Scientist: The target is a gamma-glutamylcyclotransferase from Alphaproteobacteria: MSGAEQFLFACGSFQKEAVQERVFGHRLSGKPDALVGYRREPFVQPSTDASERVDGMVFRVTDADLAAADAYEPPNYRRSVVKTASGVLAWVYLRQI

The starting design is an 89-residue minibinder: SAKGMQLFYKEVEEFKEKSIKALVNTDMTEEEKEKWREETIKYFKKLAKKLLGEEDAEIFPDDYEEYLKTIFYEIEQEVEKLKKEKKKQ

A model of the two together, with the target as the first chain:
């Protein structure tokens, strides 16, 4: 049931091929992208400064990949859809305030 | 494994709750806070090796360090909030 492409924005360890192999069982196909209006510190979150951005990668993922990523994320993180700087609608894991 | 990661996260969350309770009645200098953070990272690096195994602990070093930095931020923010509330009394 993975007919539609889904995307995951990552600016941390999911960018590493060794992590991808361990978490997803395969490498992911991705390209550089960013979240505009976000800041990285102390954790990735919307910024009051619209010129701030978080650079990272957008990866093509399946529903199975997202389920695997969900299993590795810490408590108080949930994924949300965000439009990236390149215009892609991508999942991103955000710490819940 | 995912289960090892989740056990690690549970230990860190427990540490967070205990630390908030302990630190609300403590005044630390910035140098003491830095030492506390460094010592805590060392402790959880050893715990990560135990819970994840050596191979996974080598693959995920930035993940658990980044998570710990977020936890320190939250501990320190909550402690400061609670100290301010006590002073308003």
């Amino acid at each position: 049931m993975s007919g539609a492409e889904q995307f995951l924005f990552a600016c941390g360890s999911f960018q590493k091929e060794a992590v991808q192999e361990r978490v997803f069982g395969h490498r992911l196909s991705g390209k550089p992208d960013a979240l505009v209006g976000y800041r990285r510190e102390p954790f990735v979150q919307p910024s009051t400064d619209a010129s701030e951005r978080v650079d990272g990668m957008v990866f093509r993922v399946t529903d199975a990949d997202l389920a695997a990523a969900d299993a590795y994320e810490p408590p108080n993180y949930r994924r949300s859809v965000v439009k990236t700087a390149s215009g892609v609608l991508a999942w991103v894991y955000l710490r819940q305030i | 494994s995912a289960k090892g990661m989740q056990l690690f996260y549970k230990e860190v969350e427990e540490f967070k709750e205990k630390s908030i309770k302990a630190l609300v009645n403590t005044d630390m200098t910035e140098e003491e806070k830095e030492k506390w953070r460094e010592e805590t990272i060392k402790y959880f690096k050893k715990l990560a090796k135990k819970l994840l195994g050596e191979e996974d602990a080598e693959i995920f070093p930035d993940d658990y360090e980044e998570y710990l930095k977020t936890i320190f931020y939250e501990i320190e923010q909550e402690v400061e909030k609670l100290k301010k509330e006590k002073k308003k009394q």

How does it sit?

Colleague: Mainly on its first and third helices. From the first, M5, Q6, Y9 and E13 follow the target's stretch from A71 to P75. From the third, I59 and F60 cover a largely nonpolar patch around target V19, V23 and Y72, and acidic side chains pair with target K16, R22 and R95. The structures are models, and every effect on binding is a computed judgment of the interface rather than a measurement.

Scientist: What does E38K+F60V do?

Colleague: Computed binding goes down sharply, and the binder has no reliable placement. Its F60 lies against target V19, R22, V23 and Y72, while its E38 makes no lasting contact. Valine is probably too small for that patch, though the charge reversal could contribute.

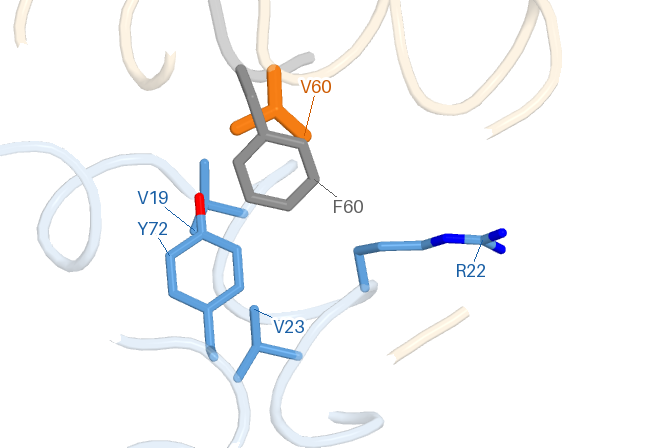
F60V beside target V19, R22, V23 and Y72, with the old side chain gray, the new one orange and target residues blue. Each close-up shows one of several predicted models, with close polar atoms joined by dashes; the description keeps to bonds found in a majority of the models.

Scientist: And D63Y+E66H+E74N?

Colleague: The predicted effect is strongly negative, with the docking left uncertain. In the start, binder D63 hydrogen-bonds to target S13, binder E74 forms a salt bridge with target R95, and binder E66 only grazes the target. Replacing those acids plausibly costs both polar links.

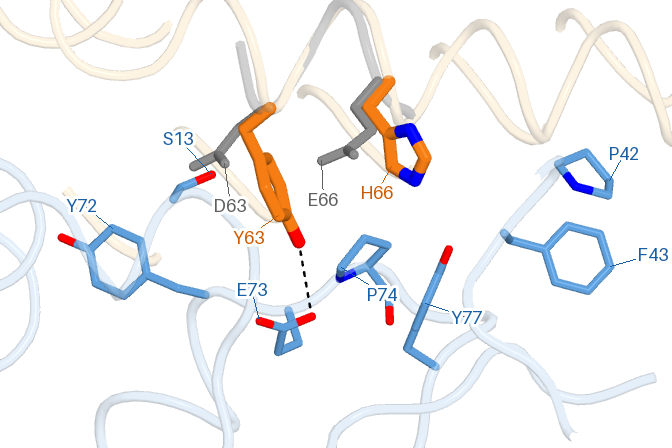
D63Y and E66H near target S13, P42, F43 and Y72.

Scientist: What about Y9A+K16N+D63E?

Colleague: Computed binding falls a long way, and no clear arrangement emerges. Alanine lacks the ring that binder Y9 lays across target E73, P74 and P75, and glutamate lengthens the side chain that meets target S13. Any relief from removing binder K16's positive charge near target R95 is apparently outweighed.

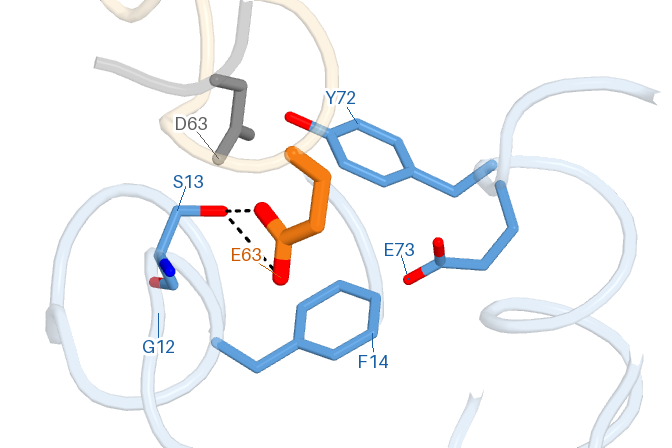
D63E near target S13, F14 and Y72.

Scientist: How does E55Q+I71W fare?

Colleague: Its predicted effect is also heavily negative, without a dependable pose. Glutamine cannot keep binder E55's salt bridge to target R22, and tryptophan adds bulk where binder I71 just brushes target R95. Either could be responsible.

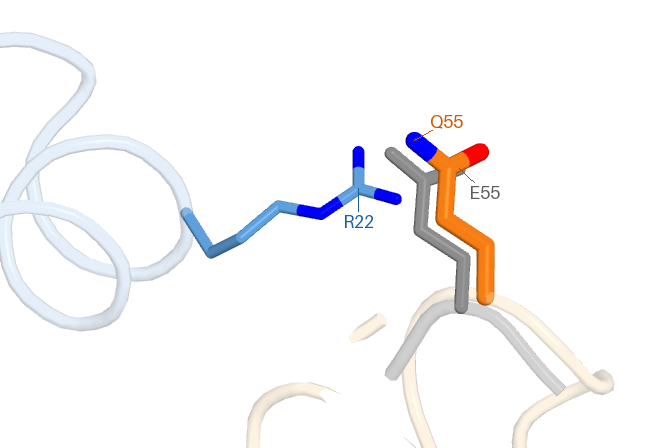
E55Q beside target R22.

Scientist: Suppose the edits are E13L+I59L+Y67V.

Colleague: Computed binding goes down. Binder L13 keeps contact with target P75 and adds N76, but L59 trades target A18 and V19 for R22. Binder V67 cannot reach target P74 as the tyrosine does, and binder T70 leaves target R95. Thinner nonpolar coverage may explain the drop.

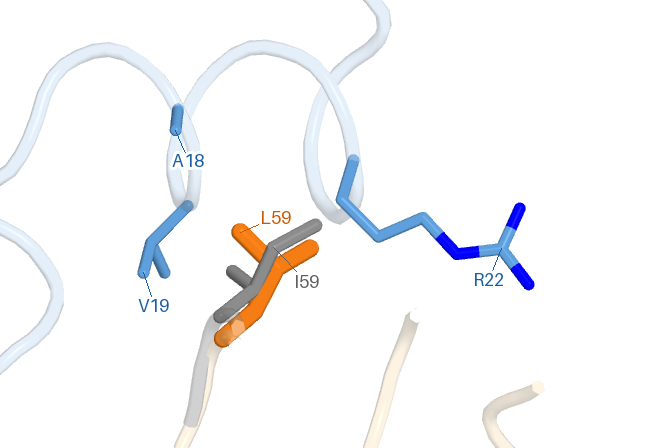
I59L near target A18, V19 and R22.

Scientist: What happens with Q6L+E74D?

Colleague: The predicted effect is negative, and the binder's position is unresolved. Leucine cannot reproduce binder Q6's hydrogen bonds to the backbone of target A71 and E73. Aspartate keeps binder E74's charge but may be too short for target R95.

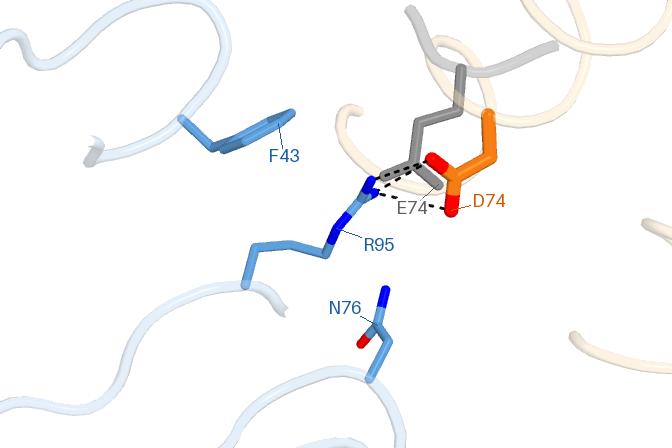
E74D near target F43, N76 and R95.

Scientist: And Q6E+D62N+Y73E?

Colleague: Computed binding drops, and the pose moves. Binder E6 loses the backbone bonds, probably because a carboxylate cannot donate hydrogen as an amide does. Binder N62 retains only a faint touch where aspartate bridges to target K16. Binder E73 leaves target P42 for F43 and a salt bridge with R95. Binder E66 and Y67 gain contacts too, but binder A2 comes away from target A71 and Y72.

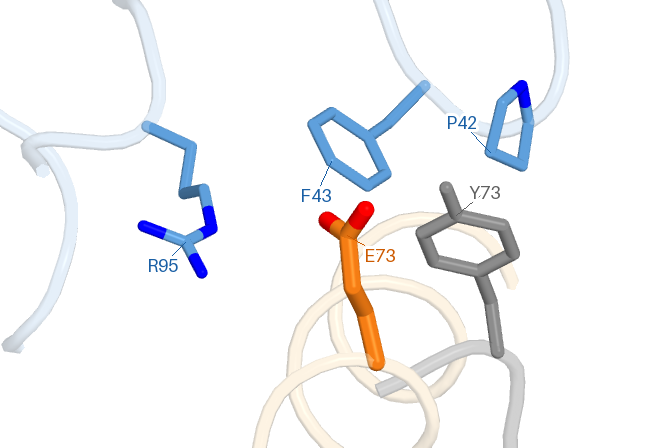
Y73E near target P42, F43 and R95.

Scientist: Where does E13W+E66L land?

Colleague: Computed binding is lower, with no trustworthy placement. Binder E13 rests against target P75, where tryptophan might be too bulky, and leucine removes a charge at the binder's edge. With no new contacts to inspect, the cause stays open.

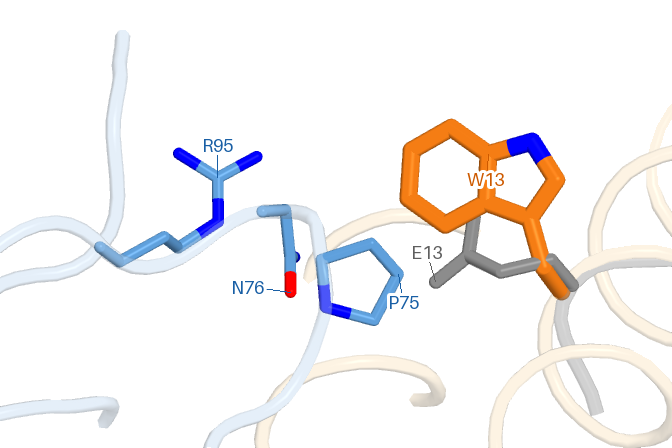
E13W near target P75, N76 and R95.

Scientist: What comes of Y9F+Y73T?

Colleague: A negative predicted effect. Binder F9 keeps the tyrosine's contacts and adds target Y72, but binder T73 gives up target P42 and only skims F43 and R95. Binder E66 and Y67 gain contacts, while Q6 loses its bond to target E73. The missing ring over the target's P42 may matter, although neither edit is isolated.

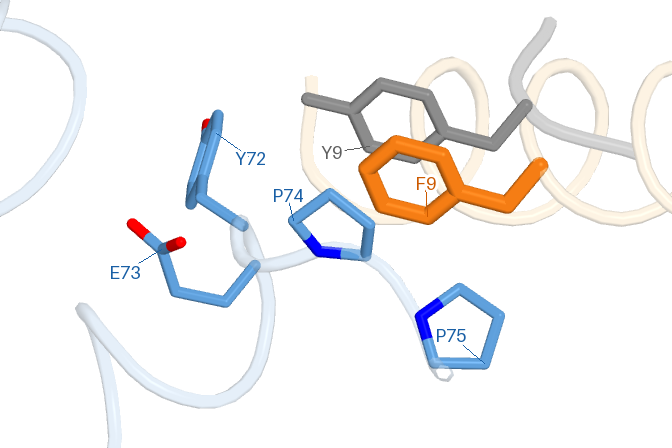
Y9F beside target Y72, E73, P74 and P75.

Scientist: And D62S+E66N?

Colleague: Computed binding is essentially unchanged, so the start remains the running best. Binder S62 replaces the salt bridge to target K16 with a hydrogen bond, and N66 loses a marginal touch on target R40. Neither binder charge appears essential.

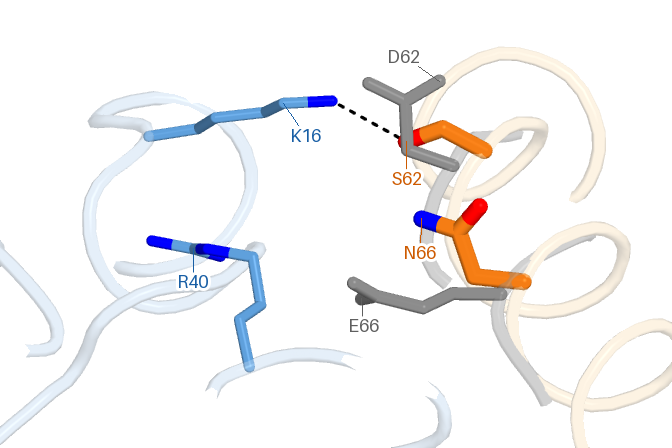
D62S and E66N near target K16 and R40.

Scientist: What does P61K+T70V+V79A do?

Colleague: Computed binding goes up by a large margin, and this becomes the running best. Binder V70 keeps threonine's contact with target R95 and adds F43. Swapping a hydroxyl for a methyl plausibly suits that aromatic ring and the arginine's hydrocarbon stem. Binder Y67 also gains target Y77, while F60 loses target V19. Binder positions 61 and 79 have no lasting target contact before or after, but could affect the helix, so valine cannot take sole credit.

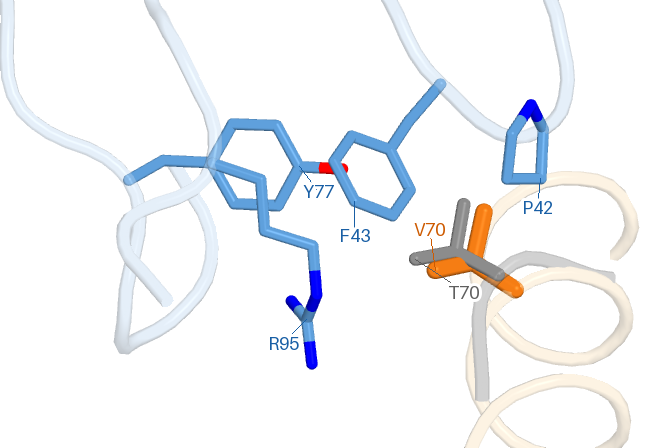
T70V near target P42, F43, Y77 and R95.

Scientist: On that background, what about A2N+E13D?

Colleague: The predicted effect is positive, so both edits carry forward into the running best. Binder N2 lets go of target A71 and Y72, and the shorter D13 only grazes target P75 and N76. Meanwhile binder Q6 gains a bond to target Y72's backbone and I59 reaches target R22, though binder D56 and Y67 each shed a contact. The edited residues touch less, so their contacts do not explain the gain.

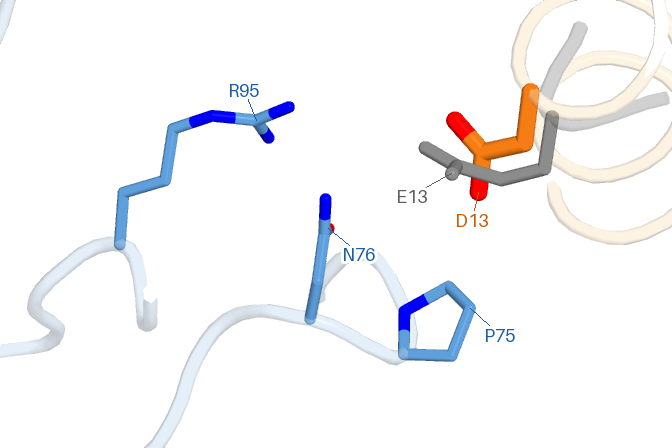
E13D near target P75, N76 and R95.

Scientist: How about K3E+Y9W+F60A?

Colleague: Computed binding goes down steeply. Binder position 3 stays off the target. Binder W9 still covers target P74 and P75 and bonds to Y72's backbone, a link binder Q6 loses. Binder A60 abandons target V19, R22 and V23 and scarcely reaches Y72. That emptied patch is the likeliest cause, consistent with the design containing F60V.

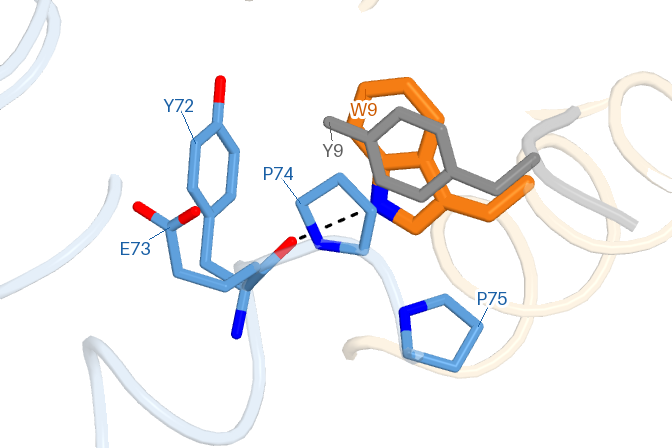
Y9W beside target Y72, E73, P74 and P75.

Scientist: And Y9D+D56E+E74A?

Colleague: The predicted effect is strongly negative, and no convincing complex forms in the model. Aspartate puts a charge where binder Y9 covers the target's prolines, alanine removes the bridge to target R95, and glutamate lengthens the partner of target R22. Their shares cannot be separated.

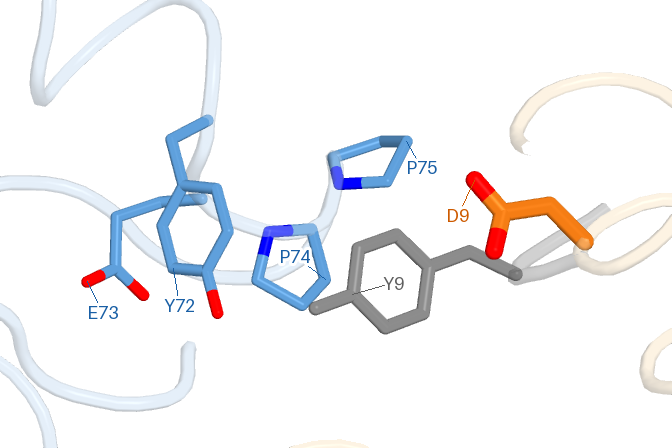
Y9D beside target Y72, E73, P74 and P75.

Scientist: What is the effect of D13E+F60Y?

Colleague: Computed binding declines. Binder E13 still only brushes target P75 and N76, and now R95 too. Binder Y60 keeps target R22 and Y72 but loses V19 and V23, which suggests a hydroxyl fits poorly by those valines. The reversal at binder position 13 may also contribute.

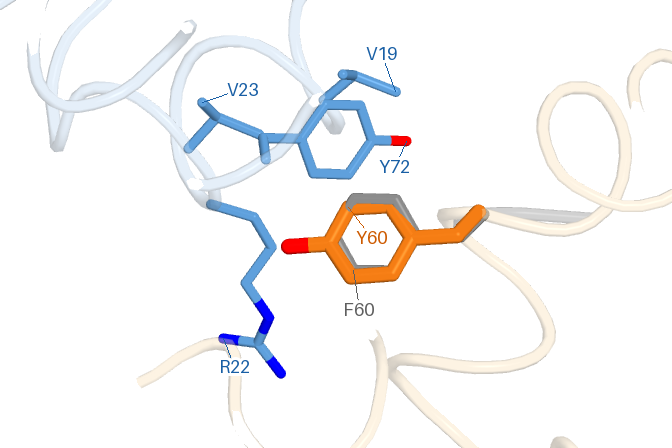
F60Y near target V19, R22, V23 and Y72.

Scientist: And D63E+Y67W?

Colleague: The predicted effect is negative and large. In the running best, binder D63 hydrogen-bonds to target S13 and Y72, whereas E63 keeps only S13. Binder W67 stays on target P74 but loses tyrosine's hydrogen bond to N76. Binder M5 also leaves target Y72, and Q6 loses backbone bonds, despite gains at binder Y9 and D56. The larger side chains seem to unsettle the fit around the target's Y72.

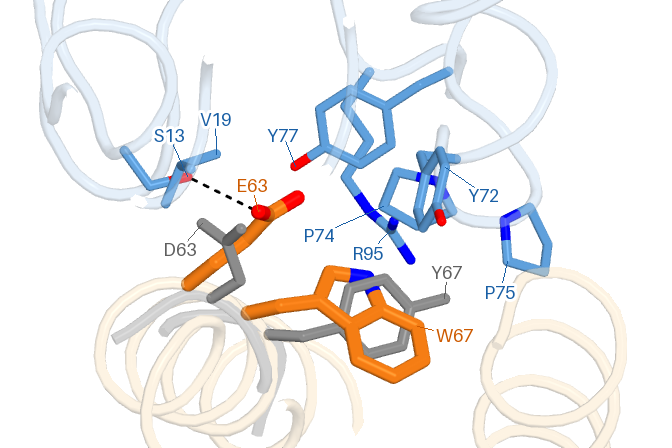
D63E and Y67W near target S13, Y72, P74 and Y77.

Scientist: Which design is best overall?

Colleague: The one carrying A2N+E13D+P61K+T70V+V79A. Its computed binding is far above the start's, and its interface is confidently modelled: SNKGMQLFYKEVDEFKEKSIKALVNTDMTEEEKEKWREETIKYFKKLAKKLLGEEDAEIFKDDYEEYLKVIFYEIEQEAEKLKKEKKKQ

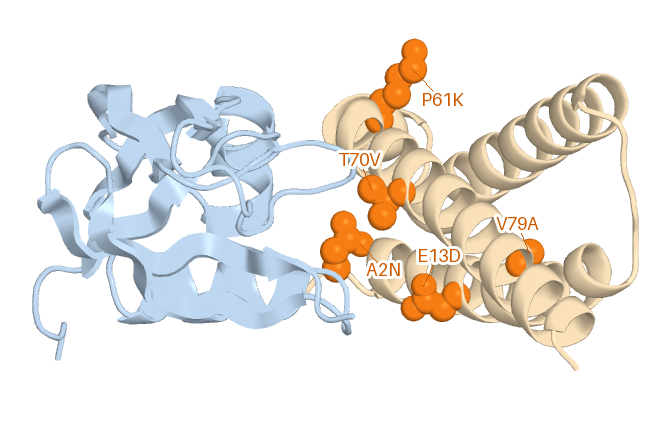
The whole final complex, with the target pale blue, the binder pale orange and side chains that differ from the start as orange spheres.

Scientist: So what does this target want from a binder?

Colleague: Every design combines edits, so single positions are inferences. The predictions favor nonpolar cover from binder F60 and I59 over the target's A18, V19, R22, V23 and Y72, with M5 also against that tyrosine. They favor binder Y9 and Y67 on the target's P74 and P75 loop, binder Y73 on target P42, and a small nonpolar residue such as binder V70 by target F43 and R95.

For polar links, they favor binder Q6's amide against the target backbone, a short acid at binder 63 for target S13 and Y72, and binder E74 and D56 opposite target R95 and R22. Binder 62 seems to tolerate serine. Avoid shrinking or adding a hydroxyl to binder F60, enlarging D63, stripping the rings from Y9, Y67 or Y73, and shortening or neutralizing E74.